The surface covered by the binder consisted of a helix near the target's C-terminus, rich in charged side chains, and a neighbouring strand bearing hydrophobic ones. The target was a predicted Fe-Mo cluster-binding protein of the NifX family, from an unclassified Butyrivibrio. All structures and binding effects here were computed, and none is an experimental observation.

Target sequence: MKYQVALASYSGENIDLHFGRCVKFLIAEITDNANWEYVDEIDTGLACNGGCDHENIEAVAEKISHCKYALSARIGPGAARILLSKGIKALEIENEIDQAIEKLMIYDRARSDRAVVENT

Starting design, a 90-residue minibinder: MTEFERQLEEGKKMLEEGRSPKELLSLAFDILEMFIFVGDNLTKEKDDEAKEILKKIFKILRKSPEIPDKFLEEVEKQYENMEKLIEEKQ

A model of the two together, with the target as the first chain:
């Protein structure tokens, strides 16, 4: 089982950018909720340039729409709803990337366990 | 306001309004899942707030015949994991 995560990182070491201020997302691929690796970088342009309007957020979301999750230091509820409409769960975290991904794996497993109960 | 804080406020609102056990169960899962992700950055006061809200929700769920035992078992398992995480960050 594999999924991808968009990371709002300026440093390349930490999740340290607000979603709307991130112009290039690092993309990680997680395998079996156990291992991960960087697989891409996607230039998206700013979602928030003088304002966070719906069209700009949708354009960014479309470019990372293959990601199951997007991690950023901050994201507004309107932007998070737009991402969710594209199948992307937005999560706020300020942490080193490897630590953030470890927490994400635990989070994803808990959601999967819940989904199993709901379907049985 | 963070996503976790919004979830806690929604929990308080749902408890006041007497919202259905199914809605309360769904929110309890949401809170517990988010705690996995953000919990080690929360204050003791926010930890205690989350526990209080979840305990109130569980009291209602345990009395509700419409909630199957398998859901109660799963949500209570996740609550035990939350308590472990809180103990570990001390």
């Amino acid at each position: 089982m594999k999924y991808q995560v968009a990371l709002a990182s300026y440093s390349g070491e930490n999740i340290d950018l607000h979603f709307g201020r991130c112009v290039k997302f690092l993309i990680a691929e997680i395998t079996d909720n156990a291992n991960w690796e960087y697989v891409d970088e996607i230039d998206t342009g700013l979602a928030c340039n003088g304002g966070c309007d719906h069209e700009n957020i949708e354009a960014v979301a479309e470019k990372i729409s293959h990601c199951k999750y997007a991690l950023s230091a901050r994201i507004g509820p309107g932007a998070a709803r737009i991402l969710l409409s594209k199948g992307i769960k937005a999560l706020e975290i300020e942490n080193e990337i490897d630590q953030a991904i470890e927490k994400l794996m635990i989070y994803d497993r808990a959601r999967s366990d819940r989904a199993v109960v709901e379907n049985t | 306001m963070t996503e976790f804080e919004r979830q806690l406020e929604e929990g308080k609102k749902m408890l006041e309004e007497g919202r259905s056990p199914k809605e309360l169960l769904s929110l309890a899962f949401d809170i517990l899942e988010m705690f996995i992700f953000v919990g080690d950055n929360l204050t003791k006061e926010k930890d205690d707030e989350a526990k209080e809200i979840l305990k109130k929700i569980f009291k209602i769920l345990r009395k509700s015949p419409e909630i199957p035992d398998k859901f109660l078992e799963e949500v209570e398992k996740q609550y035990e994991n939350m308590e472990k995480l809180i103990e570990e960050k001390q």

At the start, the binder's helix 2 made most of the contacts. Its Ser26, Phe29, Asp30 and Glu33 gathered around target Arg114, its Ile36 lay against target Ile106, its Phe37 reached between the target's helix and strand, and its Asp40 paired with target Lys103. From helix 4, binder Lys70, Phe71 and Glu74 met target Val117. Each trial was built on and compared with the reference, the best design up to that point.

Trial 1 combined F37W in helix 2 with Q78I in helix 4 and ranked worse than the start. Tryptophan kept the phenylalanine's neighbours and added hydrogen bonds with target Lys103 and the backbone of target Glu92. Binder Ile78 settled against target Ala110 and Asp113, where glutamine had only grazed the alanine. More contact did not make a better design, though neither mutation could be blamed separately.

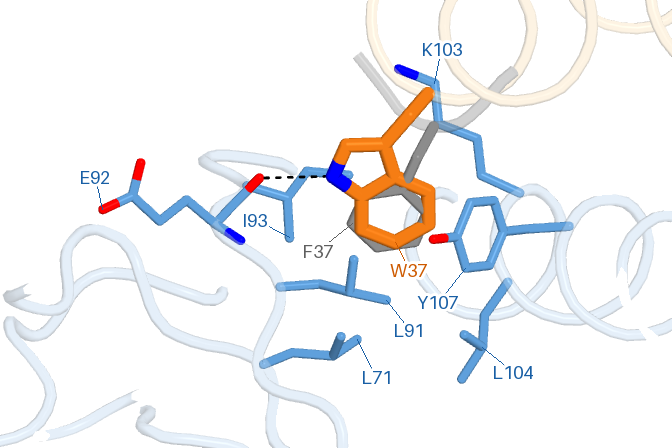
F37W among target Leu71, Leu91, Glu92, Ile93, Lys103, Leu104 and Tyr107, with the old side chain gray, the new one orange and target residues blue. Throughout, dashed lines are the polar contacts of just the one model drawn; only those that persist from model to model count as bonds in the text.

In trial 2, F37E with E74D ranked far worse, and the binder could no longer be placed reliably. Its Phe37 had occupied a largely hydrophobic patch formed by target Leu71, Leu91, Ile93, Lys103, Leu104 and Tyr107. Burying a carboxylate there was probably costly, although shortening binder Glu74 beside target Val117 may have contributed.

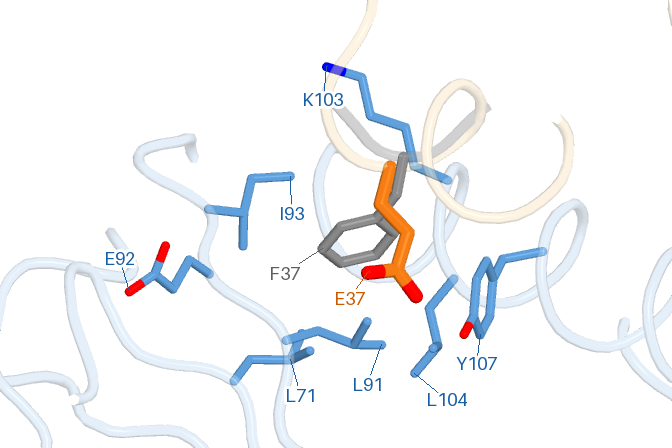
F37E, with the variant laid onto the reference pose, near target Leu91, Ile93, Lys103 and Tyr107.

Trial 3 made F37L alone, and predicted affinity was far higher. Leucine retained target Leu91, Ile93, Lys103 and Tyr107, gave up target Leu71 and Leu104, and hydrogen-bonded through its backbone to Lys103. Binder Ile36 now also reached target Tyr107, and binder Glu74 rested against target Asp113. A smaller hydrophobic side chain may have let the helices seat more comfortably. This variant became the reference.

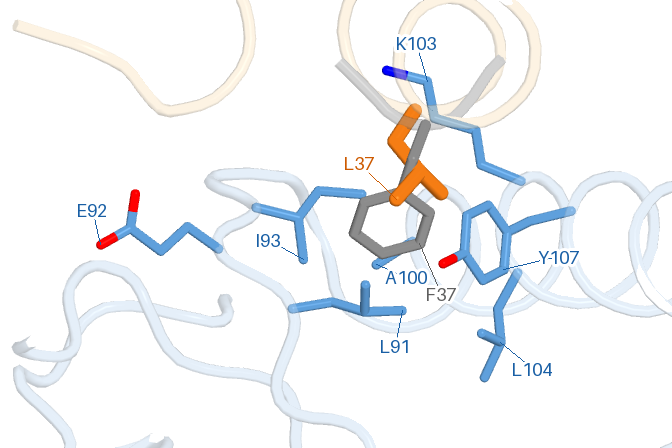
F37L among target Leu91, Ile93, Ala100, Lys103 and Tyr107.

F29E, in trial 4, ranked far worse. Like the ring it replaced in helix 2, the glutamate lay along target Arg114, and it even added a salt bridge. However, it brought negative charge near target Glu118, and binder Glu74 lost contact with target Asp113 and Val117. The ion pair was apparently a poor substitute for an aromatic face against the arginine.

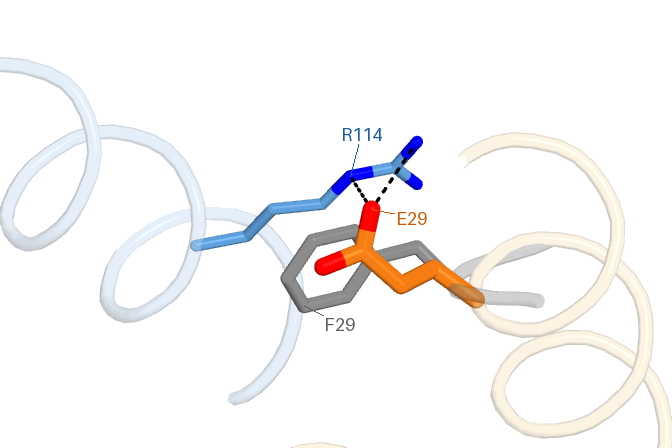
F29E beside target Arg114.

Trial 5 introduced K70L in helix 4 and lowered predicted affinity. Leucine still touched target Val117 and Thr120, but could not reproduce the lysine's hydrogen bonds to their backbones and to the threonine side chain. Those polar links seemed useful in this reference.

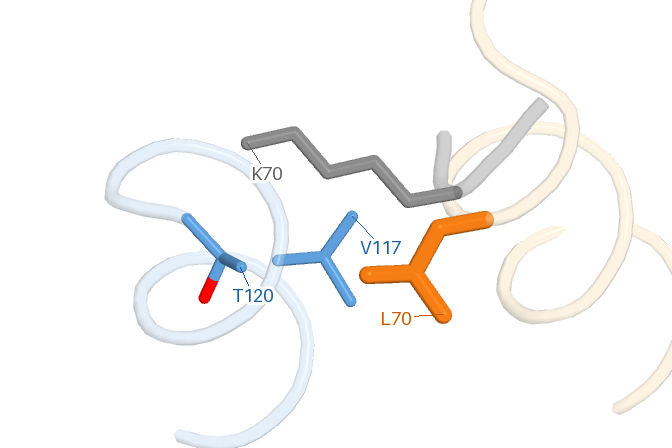
K70L next to target Val117 and Thr120.

With K77Q, trial 6 ranked worse. The lysine, further along helix 4, had formed a salt bridge with target Asp113, whereas the neutral glutamine found no lasting partner. Losing that charge pair was the likely cost.

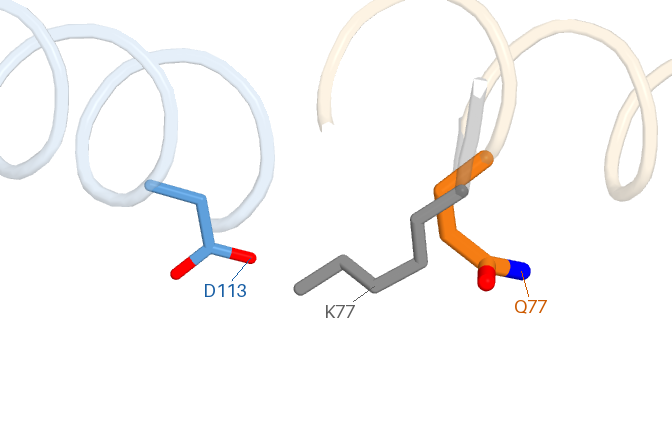
K77Q opposite target Asp113.

Trial 7 tested E33N, and predicted affinity was far lower. From helix 2, the glutamate had leaned on target Tyr107 and Arg111 while forming salt bridges with target Arg111 and Arg114. Asparagine, shorter and uncharged, kept only the tyrosine contact, suggesting that engaging the arginines mattered.

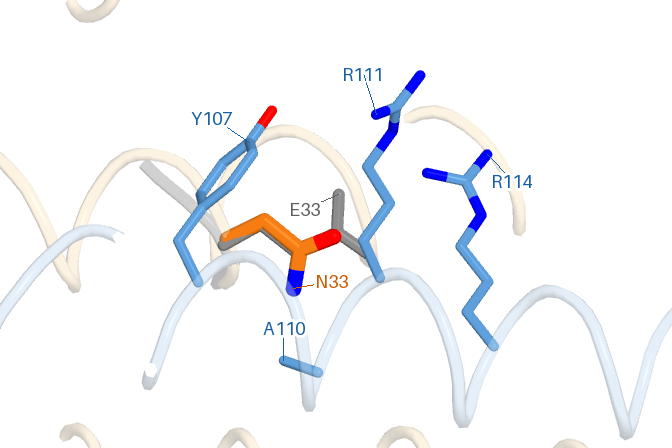
E33N facing target Tyr107, Ala110, Arg111 and Arg114.

Trial 8 paired F29K with E74G and ranked far worse. Binder Lys29 gained a salt bridge to target Glu118 but put positive charge against target Arg114. Glycine abandoned the glutamate's contacts with target Asp113 and Val117. Binder Lys77 also lost its salt bridge, and binder Gln78 its hydrogen bond to the backbone of target Ala110. Either charge repulsion or a loosened helix 4 could have been responsible.

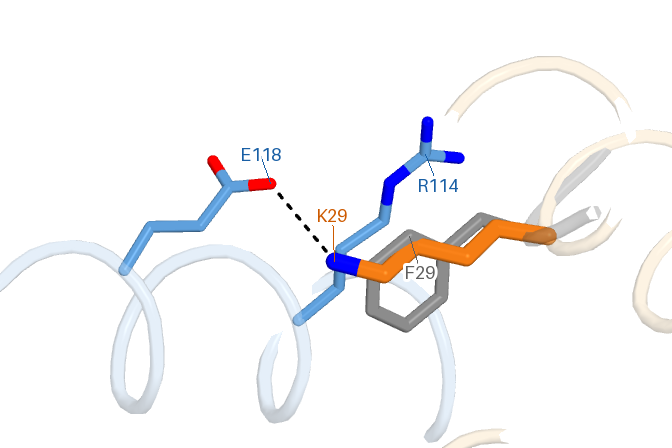
F29K with target Arg114 and Glu118.

R6H and I36E together made trial 9, which ranked far worse and yielded no trustworthy model of the complex. Binder Arg6, in helix 1, had made no consistent contact, while binder Ile36 had nestled against target Ile106 and Tyr107. Placing a charge on that nonpolar surface was the more plausible cause, though it was not tested alone.

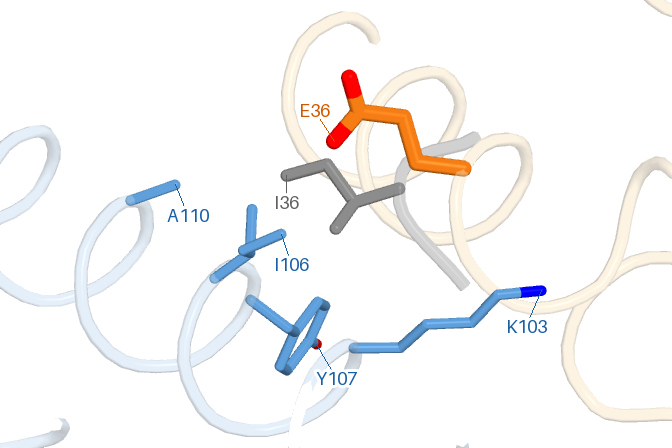
I36E with target Lys103, Ile106, Tyr107 and Ala110.

In trial 10, S26A left predicted affinity essentially unchanged. The serine in helix 2 had hydrogen-bonded to target Arg114, which alanine only brushed. That bond appeared dispensable, perhaps because binder Asp30 and Glu33 already held the arginine. The reference kept serine.

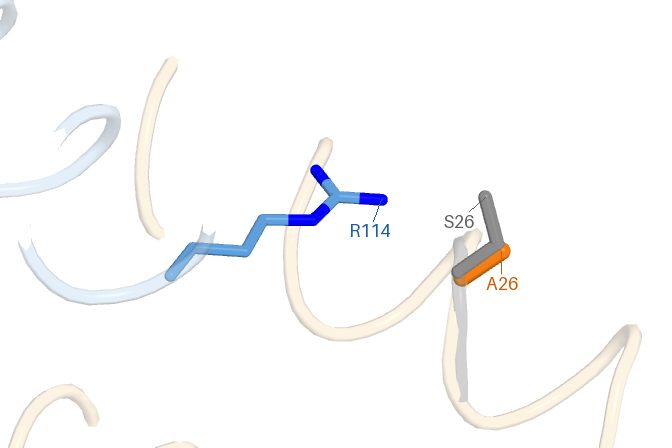
S26A near target Arg114.

Trial 11, E33F, ranked far worse. The ring spread across target Tyr107, Ala110, Arg111 and Arg114, but the glutamate's salt bridges were gone. The binder's helix 4 also lost its links from Lys77 to target Asp113 and from Gln78 to target Ala110. Bulk seemed unable to replace charge here, and may have displaced the neighbouring helix.

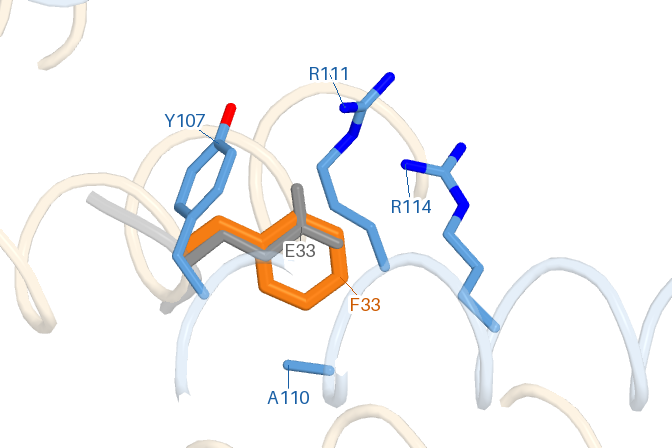
E33F against target Tyr107, Ala110, Arg111 and Arg114.

The charge reversal E74K gave lower predicted affinity in trial 12. Because the glutamate sat near target Asp113, a lysine might have looked attractive, yet it scarcely reached Asp113 or Val117, both of which the glutamate had pressed against. The salt bridge of binder Lys77 and the hydrogen bond of binder Gln78 disappeared too. The fit of helix 4 apparently outweighed relief of the repulsion.

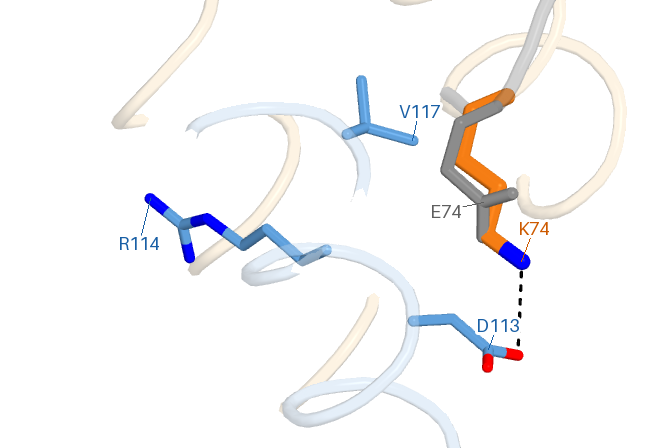
E74K beside target Asp113, Arg114 and Val117.

Trial 13 combined M34T in helix 2 with F71V in helix 4 and ranked better. Threonine, like methionine, only skimmed target Tyr107. Valine stayed on target Val117 but lost the ring's contact with target Glu118, and binder Lys70 released its hydrogen bonds to the target backbone. These contacts did not explain the gain, and neither mutation could be credited alone. Both joined F37L in the new reference.

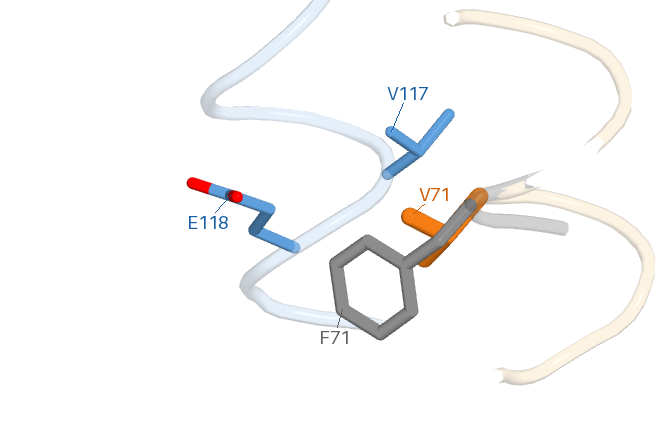
F71V next to target Val117 and Glu118.

Predicted affinity was lower with E33V in trial 14. Valine preserved the contact with target Tyr107 but lost the glutamate's hold on target Arg111 and Arg114. This again suggested that touching the tyrosine was only part of the position's role.

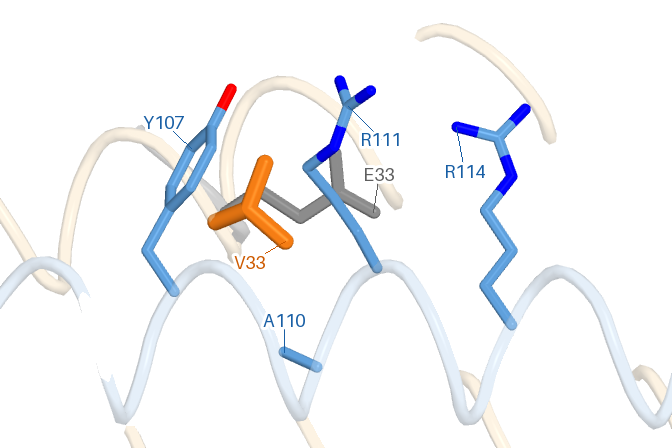
E33V facing target Tyr107, Ala110, Arg111 and Arg114.

Trial 15 carried F29I and K70G, and it ranked far worse. Isoleucine still met target Arg114, while glycine removed a lysine that by now hardly touched target Val117. Elsewhere, binder Glu33 fitted less closely against target Arg111, and binder Lys77 lost its salt bridge. Loss of the ring was a reasonable suspect, although glycine might also have destabilized helix 4.

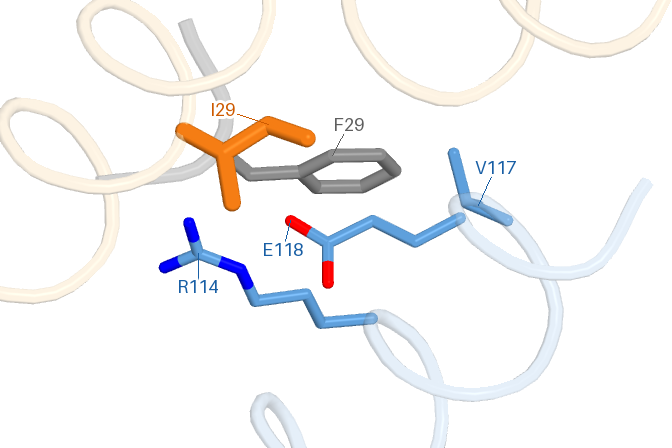
F29I with target Arg114, Val117 and Glu118.

F29L, made alone in trial 16, gave far lower predicted affinity. Leucine kept contact with target Arg114 and added target Glu118, and binder Arg6 gained a salt bridge to target Glu92. Binder Glu74 and Lys77, however, both came away from target Asp113. Hydrophobicity alone seemed insufficient, pointing to a role for the flat ring in positioning the binder.

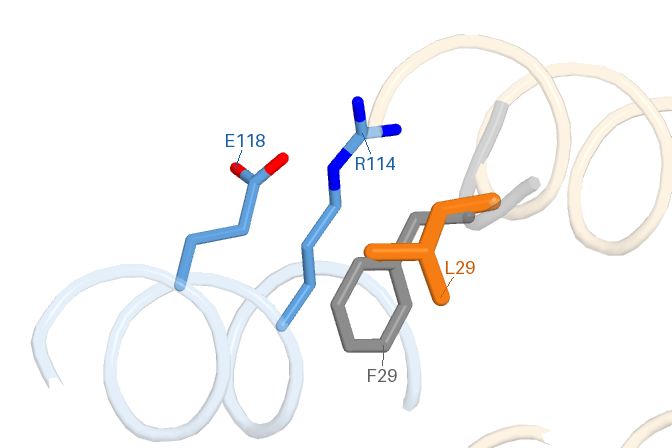
F29L alongside target Arg114 and Glu118.

In trial 17, E33D ranked far worse. Aspartate preserved the salt bridges to target Arg111 and Arg114 and the contact with target Tyr107, but no longer lay along Arg111. Binder Ser26 and Asp30 also lost their bonds to Arg114. Reaching the arginines with a shorter side chain may have disrupted the surrounding network, so length appeared to matter as well as charge.

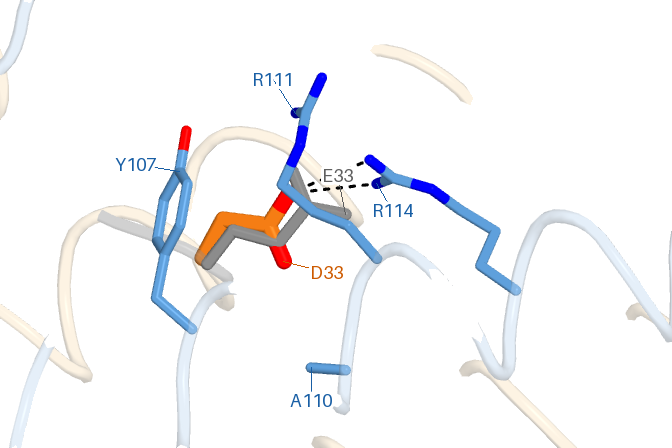
E33D among target Tyr107, Ala110, Arg111 and Arg114.

Trial 18 brought together I36Y and K70V, and predicted affinity was far lower. The binder adopted a different pose. Its Tyr36 lay against target Ala80 and Arg81, away from the isoleucine's site on target Ile106 and Tyr107, while its position 70 moved from the edge of target Val117 to target Lys103 and Ile106. Tyrosine may have been too large for the original site, but the mutations were not separated.

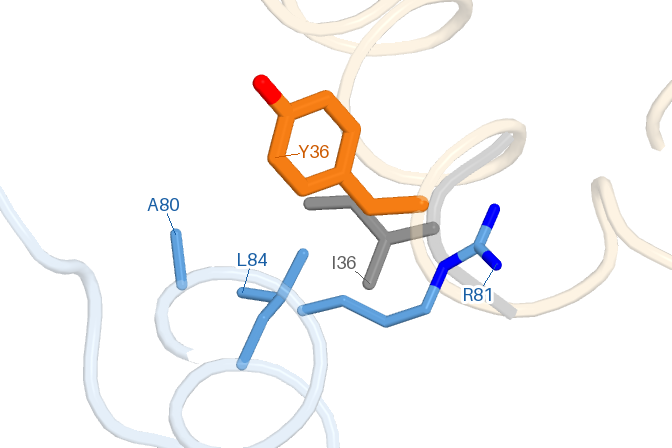
I36Y, with the old binder laid onto the new pose, near target Ala80, Arg81 and Leu84.

Trial 19, L85K, ranked about level with the reference. Neither leucine nor lysine at this helix 4 position engaged the target consistently, which probably explained the tolerance. The mutation was not carried forward.

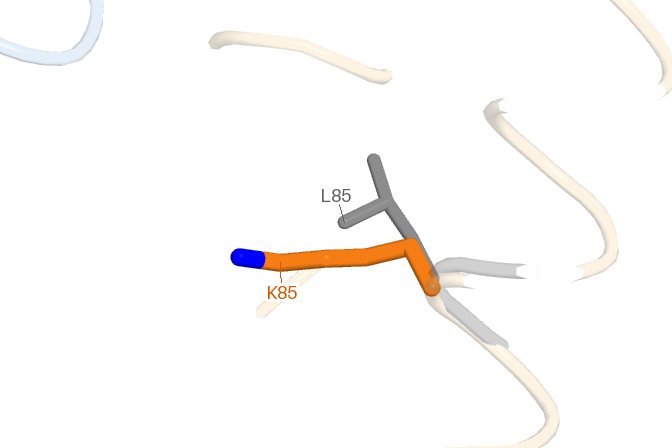
L85K, with no target residue close enough to be drawn.

The best design overall came from trial 13 and carried M34T, F37L and F71V. It ranked far better than the start, and its interface was predicted with confidence.

Final sequence: MTEFERQLEEGKKMLEEGRSPKELLSLAFDILETFILVGDNLTKEKDDEAKEILKKIFKILRKSPEIPDKVLEEVEKQYENMEKLIEEKQ

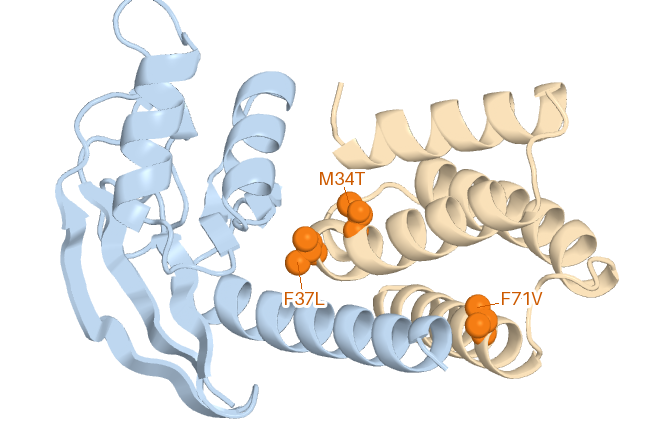
The whole final complex, with the target pale blue, the binder pale orange and the side chains that differ from the start as orange spheres.

Against this target, the predictions favored a binder helix with a compact hydrophobic patch next to an acidic one. Leucine at binder position 37 best suited the surface of target Leu91, Ile93, Lys103 and Tyr107, with binder Ile36 covering target Ile106 and Tyr107. The target's Arg111 and Arg114 were best served by the charge and length of glutamate at binder position 33, and Arg114 by phenylalanine at position 29. Binder Asp30 and Asp40 supplied further salt bridges, though neither was varied. On helix 4, the predictions preferred binder Lys77 opposite target Asp113, with binder Glu74 retained beside it. The binder's smaller Thr34 and Val71 were favored as a pair, and its positions 26 and 85 tolerated the substitutions tried.

The predictions disfavored removing the ring at binder position 29, and shortening or neutralizing the glutamate at 33. Designs with an acid at 36 or 37, tyrosine at 36 or tryptophan at 37 also ranked lower, although each carried a second mutation. An added contact or salt bridge was a poor guide to predicted affinity when neighbouring interactions were lost along with it.